# Designing a minibinder for molybdopterin converting factor, subunit 1

The target is subunit 1 of molybdopterin converting factor from Bacillota.

Target sequence: MKIVVKLFATLRQGRFKVQSGIYPEAAKVQDIVEGLAIPPTDLGIIFVNGKSADLNRVLQEGDTLSIFPPVGGG

Starting binder sequence: SSLKKYLNPKEKDMYDDLREAIKIALGPEEKYLINYFTERIMARALKLGYSSKQVHAIQIIPLMAKKLGYSLKERKEVLKKILDYLNSQ

In silico complex, binder last:
């Protein structure tokens, strides 16, 4: 299953801006976040194909996942 | 004309992040308004000396409106209010 992952602002540090990846069928947003080692405190807003999503959202072939960090982190 | 070609690498990243956030907030069909708001908000933020953190805070506002189920008309108004605020500074 091919997913495009987009990381915004500080989430790129040590990672990437945009990456296409191959993931198991029925992978969740949570699985990708864990694989990228993004701590929960660095998760702000998550979109899948321009629609708001949470960690339990099951992904489909060709989905675009966009992850923003929280405002104001210290 | 496009502001992006005159930006340094850090400012280009800020521009791209802002543009993608506005595209999510309005939807990909709103090409004119995506470009309009990106250009004008970014130009004002740079003139005011906004940091990357401040631009990130600005882009979260329309994303939150989308998340909360605001209509397309309301999401456009949120962006207009952001631009009006920046222009008043």
């Amino acid at each position: 299953m091919k997913i495009v992952v987009k990381l915004f602002a500080t989430l790129r540090q040590g990672r990437f801006k945009v990456q296409s990846g191959i993931y198991p069928e029925a992978a969740k947003v949570q699985d990708i976040v864990e694989g990228l080692a993004i701590p929960p405190t660095d998760l702000g807003i998550i979109f899948v194909n321009g629609k708001s999503a949470d960690l339990n959202r099951v992904l489909q072939e060709g989905d675009t996942l966009s992850i923003f960090p929280p405002v104001g982190g210290g | 004309s496009s502001l992006k070609k005159y930006l340094n690498p850090k400012e280009k990243d800020m521009y791209d992040d802002l543009r993608e956030a506005i595209k999510i907030a309005l939807g990909p069909e709103e090409k004119y308004l995506i470009n309009y708001f990106t250009e004008r908000i970014m130009a004002r933020a740079l003139k005011l000396g906004y940091s990357s953190k401040q631009v990130h805070a600005i882009q979260i506002i329309p994303l939150m409106a989308k998340k909360l189920g605001y209509s397309l008309k309301e999401r456009k108004e949120v962006l207009k209010k952001i631009l009006d605020y920046l222009n008043s500074q």

All structures and binding effects described here come from computation, not from measurement.

## Helix 2 and the target's strands

The binder's I24 rests against the target's F47, G50 and F68, so what does I24->Q do? Predicted binding is much weaker, and the model finds no reliable placement for the binder. A polar amide probably suits this aromatic patch poorly. The starting sequence remains the working design.

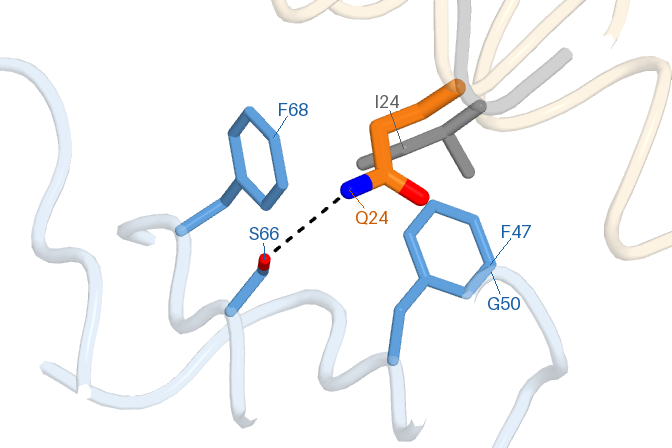
I24->Q near target F47, G50, S66 and F68, with the old side chain in gray, the new one in orange and target residues in blue. Only one of the repeated predictions is pictured each time, with dashes for its possible hydrogen bonds; the discussion ignores those that don't recur across predictions.

What about E20->Q, where the binder's glutamate forms a salt bridge with target K6 and leans on F8? This replacement comes out far behind in the prediction, with no dependable docked structure. Glutamine has nearly the same shape but no charge, which suggests that the attraction to K6 matters.

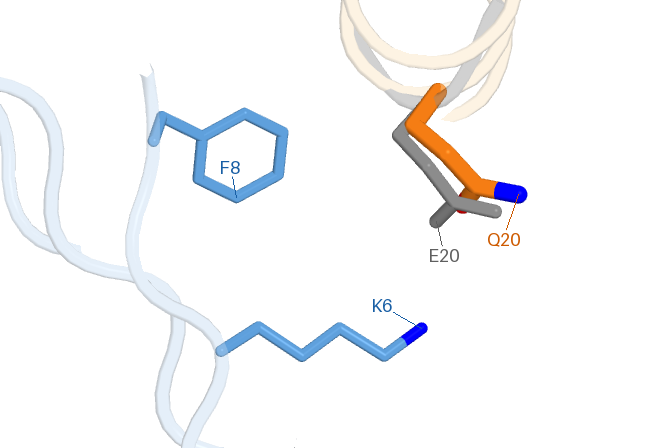
E20->Q beside target K6 and F8.

## The flanks of the interface

Binder M64 touches target I45, while E77, on helix 5, has no lasting contact with the target. How do M64->K and E77->K fare together? The pair is predicted to stabilize the complex, and both enter the working design. K64 only grazes I45, and K77 stays out of contact. Elsewhere, binder D16 settles against target K17, and binder K53 loses a hydrogen bond to the backbone of target G73. These shifts offer no clear explanation, and this trial cannot separate the two replacements.

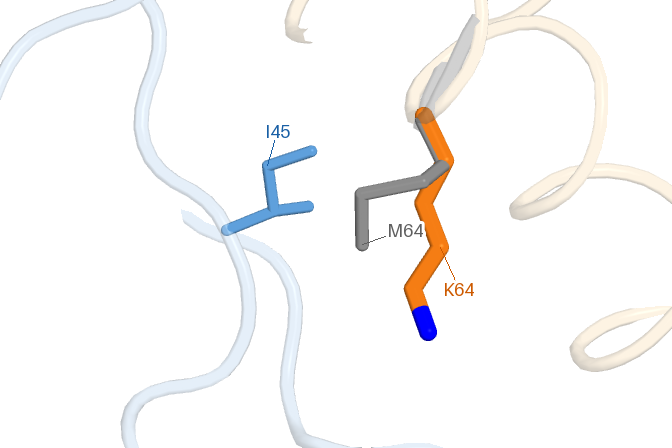
M64->K beside target I45.

The binder's S52, on helix 4, has no regular partner on the target. What follows from S52->P? The variant is predicted to bind more tightly, so P52 is kept. The proline makes no lasting contact either, though binder K64 now rests on target I45. Proline restricts the backbone and often fits near the start of a helix, so it may help hold helix 4 in position.

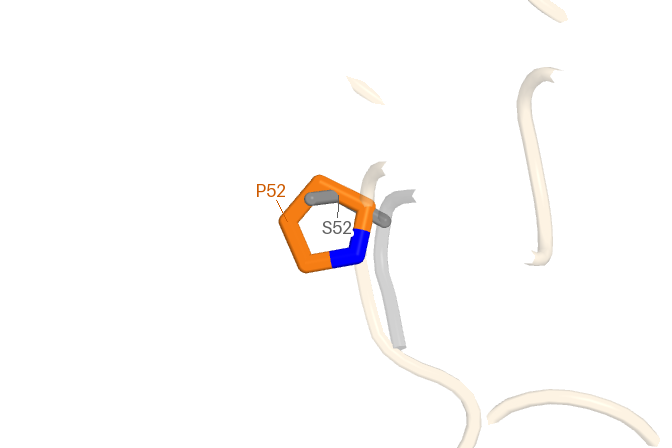
S52->P on the binder, with no target residue near enough to draw.

Binder D16 lies against target K17 in a salt bridge. Its neighbor D17 pairs with target R12, touches F8 and hydrogen-bonds to the backbone of A9. What happens with D16->H and D17->T together? By the model, the variant is far less likely to bind, and its position on the target is uncertain. Removing negative charges opposite a basic patch is the probable cause, though neither replacement can be singled out.

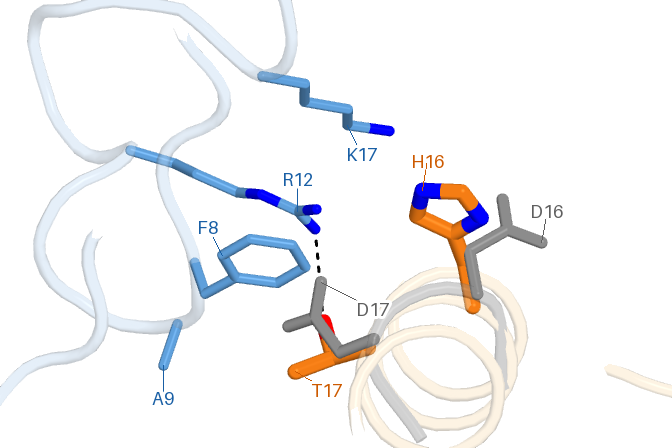
D16->H and D17->T with target F8, A9, R12 and K17.

With binder K64 now lying on target I45, how does K64->Y compare? Predicted binding is weaker, so lysine stays. The tyrosine touches I45 and hydrogen-bonds to the backbone of target G44, and binder L63 and K67 also reach I45. However, binder H56 loses target A9, and binder I60 loses target F68. The ring may shift helix 4 in a way that costs more than it gains.

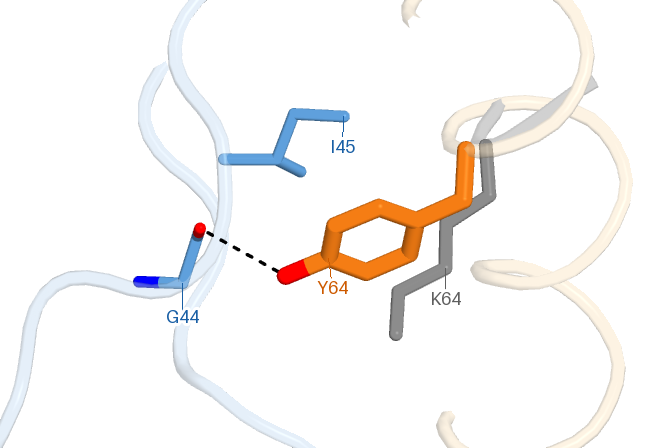
K64->Y beside target G44 and I45.

## Around the target's phenylalanines

What does I24->V do at the binder's contact with target F47, G50 and F68? It falls far behind the working design in the prediction, and no trustworthy bound arrangement emerges. Valine is hydrophobic and branched like isoleucine but one carbon smaller, so exact fit appears to count along with polarity.

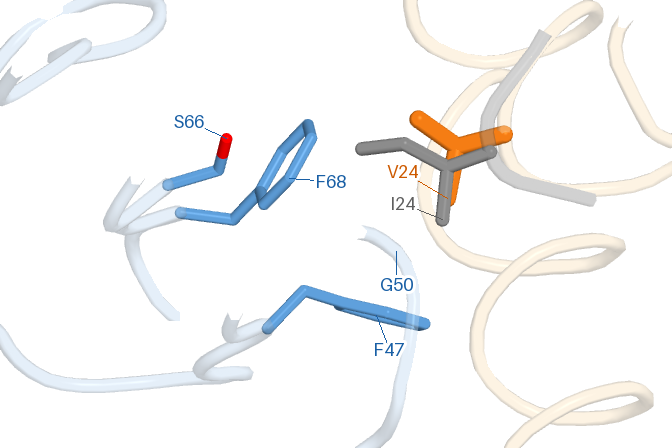
I24->V among target F47, G50, S66 and F68.

Binder L63 meets the same target rings, F47 and F68, from helix 4. How does L63->G turn out? It is predicted to destabilize the complex greatly, leaving the binder without a well-defined placement. Glycine removes the side chain that covers the rings, and its flexibility may also loosen the helix.

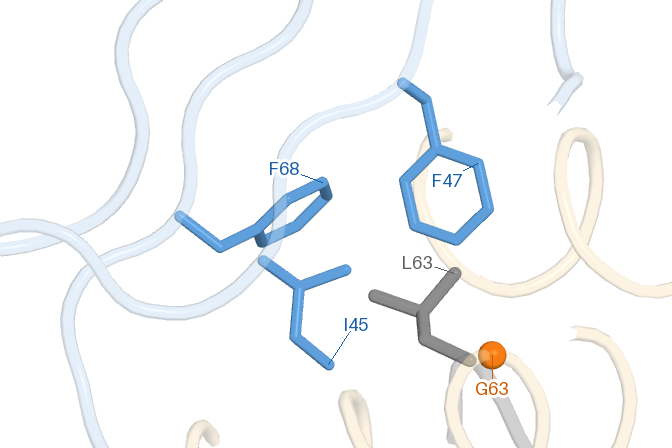
L63->G, overlaid on the earlier design's pose, with target I45, F47 and F68.

What comes of D17->F, given that the binder's aspartate engages target F8, the A9 backbone and R12? Binding becomes much less likely by the model, which cannot dock the variant with confidence. Phenylalanine could in principle stack with F8, but its side chain offers neither a salt bridge nor a hydrogen bond. Those polar links are probably what this position needs.

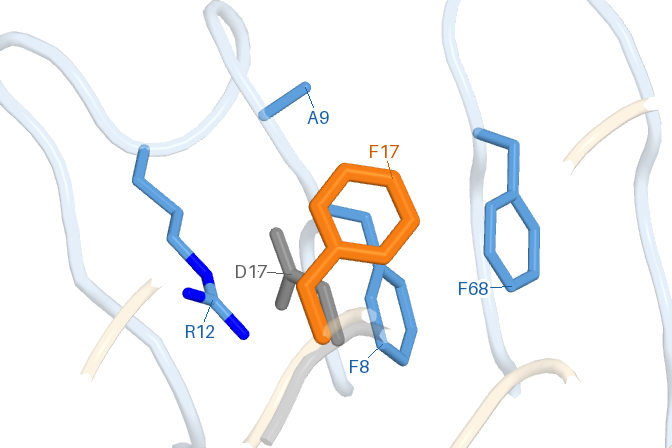
D17->F near target F8, A9, R12 and F68.

Binder Q59 only brushes target F68. What is the effect of Q59->V? Predicted binding is much stronger, and V59 joins the working design. The valine sits against F68, while binder D13 gains contact with target R12 and binder K66 with target F47. Binder A21 and K64 ease away from F68 and I45, respectively. A compact nonpolar group likely complements the F68 ring better than a flexible amide does.

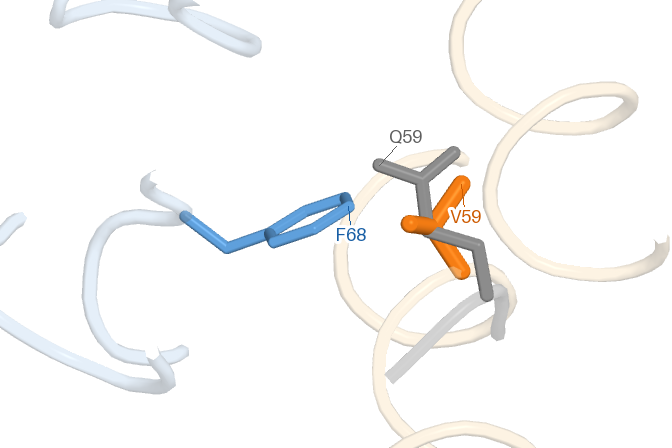
Q59->V beside target F68.

## At and beyond the rim

Binder K77 has no persistent contact with the target, so what happens when K77->E restores the original residue? Predicted binding is essentially unchanged, and the working design keeps K77. The glutamate finds no partner either. This suggests that M64->K supplied the earlier paired gain, although the binder has changed since then.

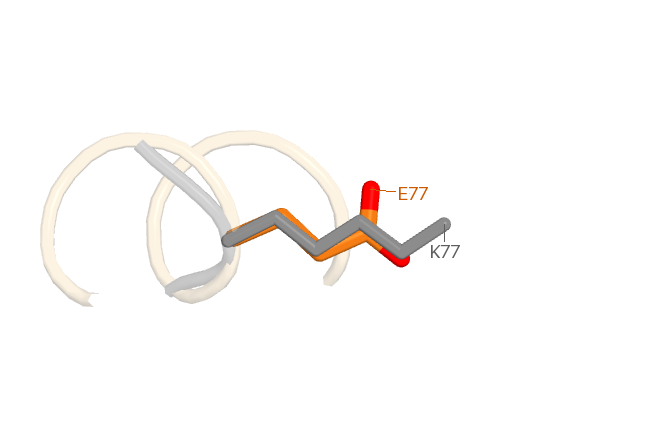
K77->E, with no target residue close enough to show.

Binder D13 touches target R12 and forms a salt bridge with K17. Where does D13->S leave the design? It is predicted to bind more weakly, so D13 stays. The serine just skims R12 and has no salt bridge, making the lost charge a likely reason.

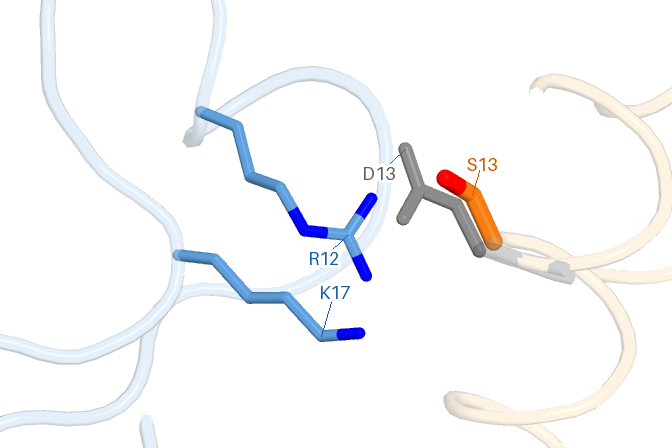
D13->S with target R12 and K17.

How does the binder respond to A25->V, at a helix 2 position with no regular target contact? The variant comes out far behind in the prediction. V25 also stays clear of the target, but other contacts rearrange. Binder D13 trades its nonpolar contact with target R12 for a salt bridge, and binder A21 and K64 regain target F68 and I45. Meanwhile, binder I24 and K53 lose target G50 and G72. The contacts alone do not settle the cause, but a bulkier residue with less preference for helices may disturb the binder's own fold.

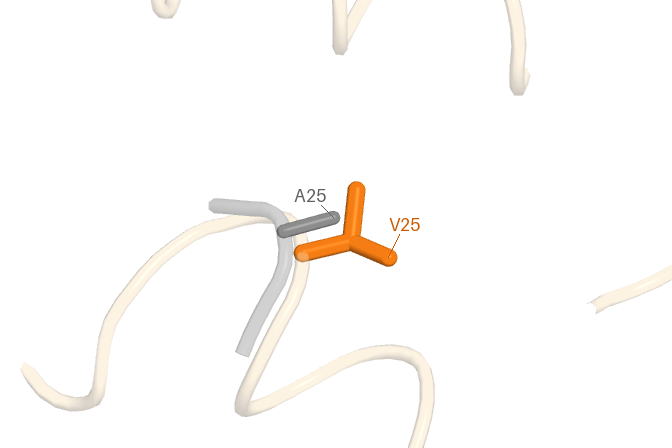
A25->V, with no target residue within drawing range.

## The hydrophobic patch and its neighboring loops

Binder L63 now covers target I45, F47 and F68. What does L63->E bring? Predicted binding is far weaker, with no convincing structure for the complex. Burying a carboxylate among nonpolar groups is probably costly. Since glutamate suits helices much better than glycine, the two trials here together point to a need for hydrophobic bulk.

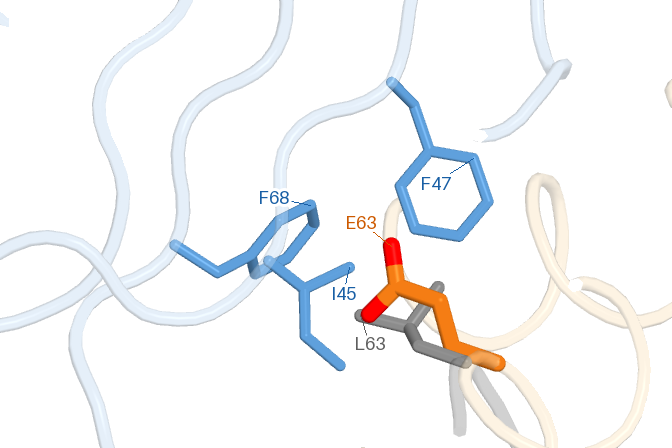
L63->E, superposed on the earlier design's pose, with target I45, F47 and F68.

What about A57->K, where the binder's alanine scarcely reaches target V71? The prediction is about level with the working design, which retains A57. Lysine does lie along V71, but the cost of ordering its flexible chain may cancel the benefit.

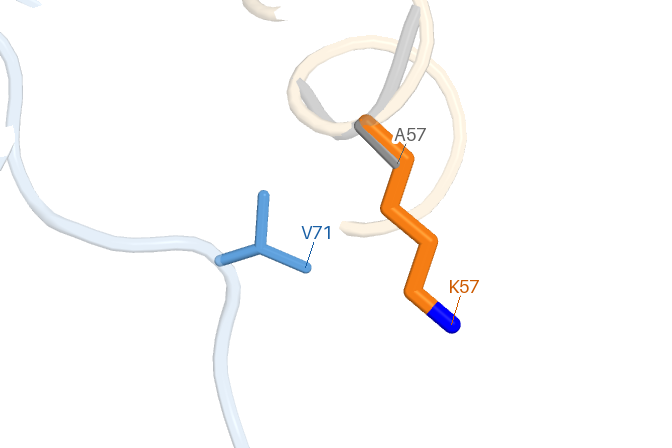
A57->K beside target V71.

Binder I24 contacts target F47, G50 and F68, and binder K67 rests on the target's S52. How do I24->V and K67->A fare together now that V59 is present? They are predicted to destabilize the complex substantially. V24 keeps F47 and G50 but loses F68, and A67 hardly reaches S52. The shorter valine is a plausible cause, given its earlier trial alone, while the share due to K67->A is unknown.

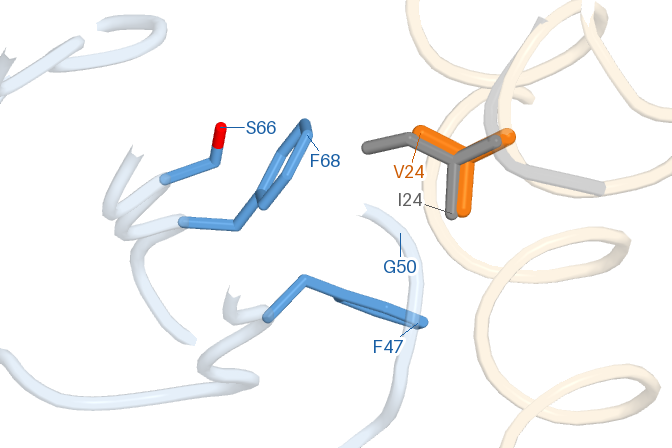
I24->V facing target F47, G50, S66 and F68.

Binder H56 nestles among target A9, F68 and P69 and hydrogen-bonds to the P69 backbone. What does H56->E change? The variant is predicted to bind much more weakly. E56 retains only A9, and binder K53 loses target G72. The likely reason is that glutamate has no ring to fill this space and cannot donate a hydrogen bond to a backbone carbonyl.

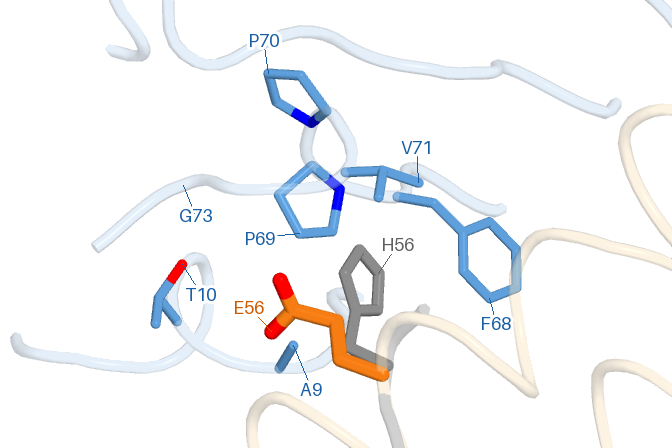
H56->E with target A9, T10, F68, P69, P70, V71 and G73.

What happens when I24->Y puts an aromatic ring where the binder's isoleucine meets target F47, G50 and F68? By the model, this variant is far less likely to bind. Tyrosine keeps those partners and also touches and hydrogen-bonds to target S66, while binder D13 gains a salt bridge with target R12. The contacts do not explain the result, though the large ring may strain a site that fits isoleucine closely.

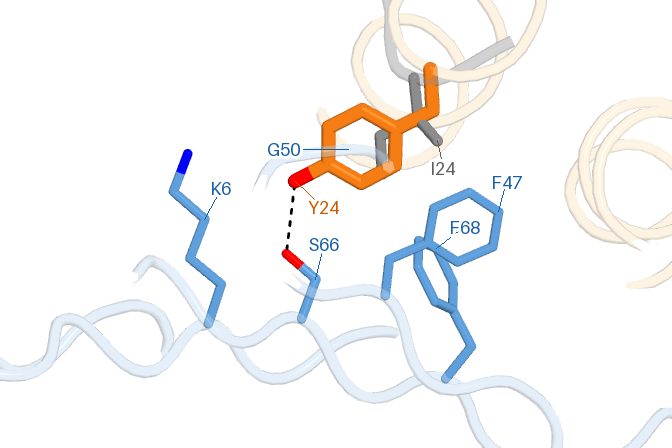
I24->Y among target K6, F47, G50, S66 and F68.

## The interface as a whole

The best design carries S52->P, Q59->V, M64->K and E77->K. It is predicted to bind much more tightly than the starting binder, and its interface is modelled with confidence.

Final binder sequence: SSLKKYLNPKEKDMYDDLREAIKIALGPEEKYLINYFTERIMARALKLGYSPKQVHAIVIIPLKAKKLGYSLKERKKVLKKILDYLNSQ

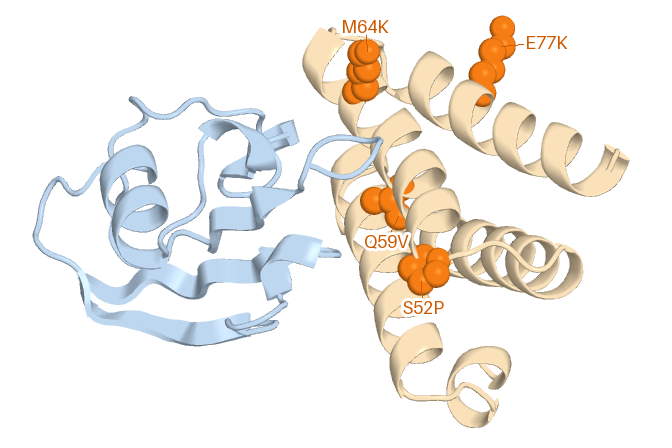
The final complex, with the target in pale blue, the binder in pale orange and side chains that differ from the start as orange spheres.

The predictions favor a closely fitted nonpolar surface over the target's F47 and F68, built from isoleucine at binder position 24, valine at 59 and leucine at 63. Beside it, they favor histidine at 56, which offers both a ring and a hydrogen bond to the backbone of target P69. Helix 2 does best with acidic side chains opposite the target's basic ones: D13 and D16 facing K17, D17 facing R12, and E20 facing K6, although D16 is never tested alone. Proline at binder position 52 and probably lysine at 64 help for less obvious reasons, while 57 and 77 tolerate the replacements tried.

The predictions argue against neutralizing those acids, putting glycine or glutamate at 63, placing glutamate at 56, or enlarging A25 to valine. At position 24, polar, smaller and larger side chains all fall far behind isoleucine. Added contacts alone are a poor guide, since tyrosine at either 24 or 64 gains a hydrogen bond and still weakens predicted binding.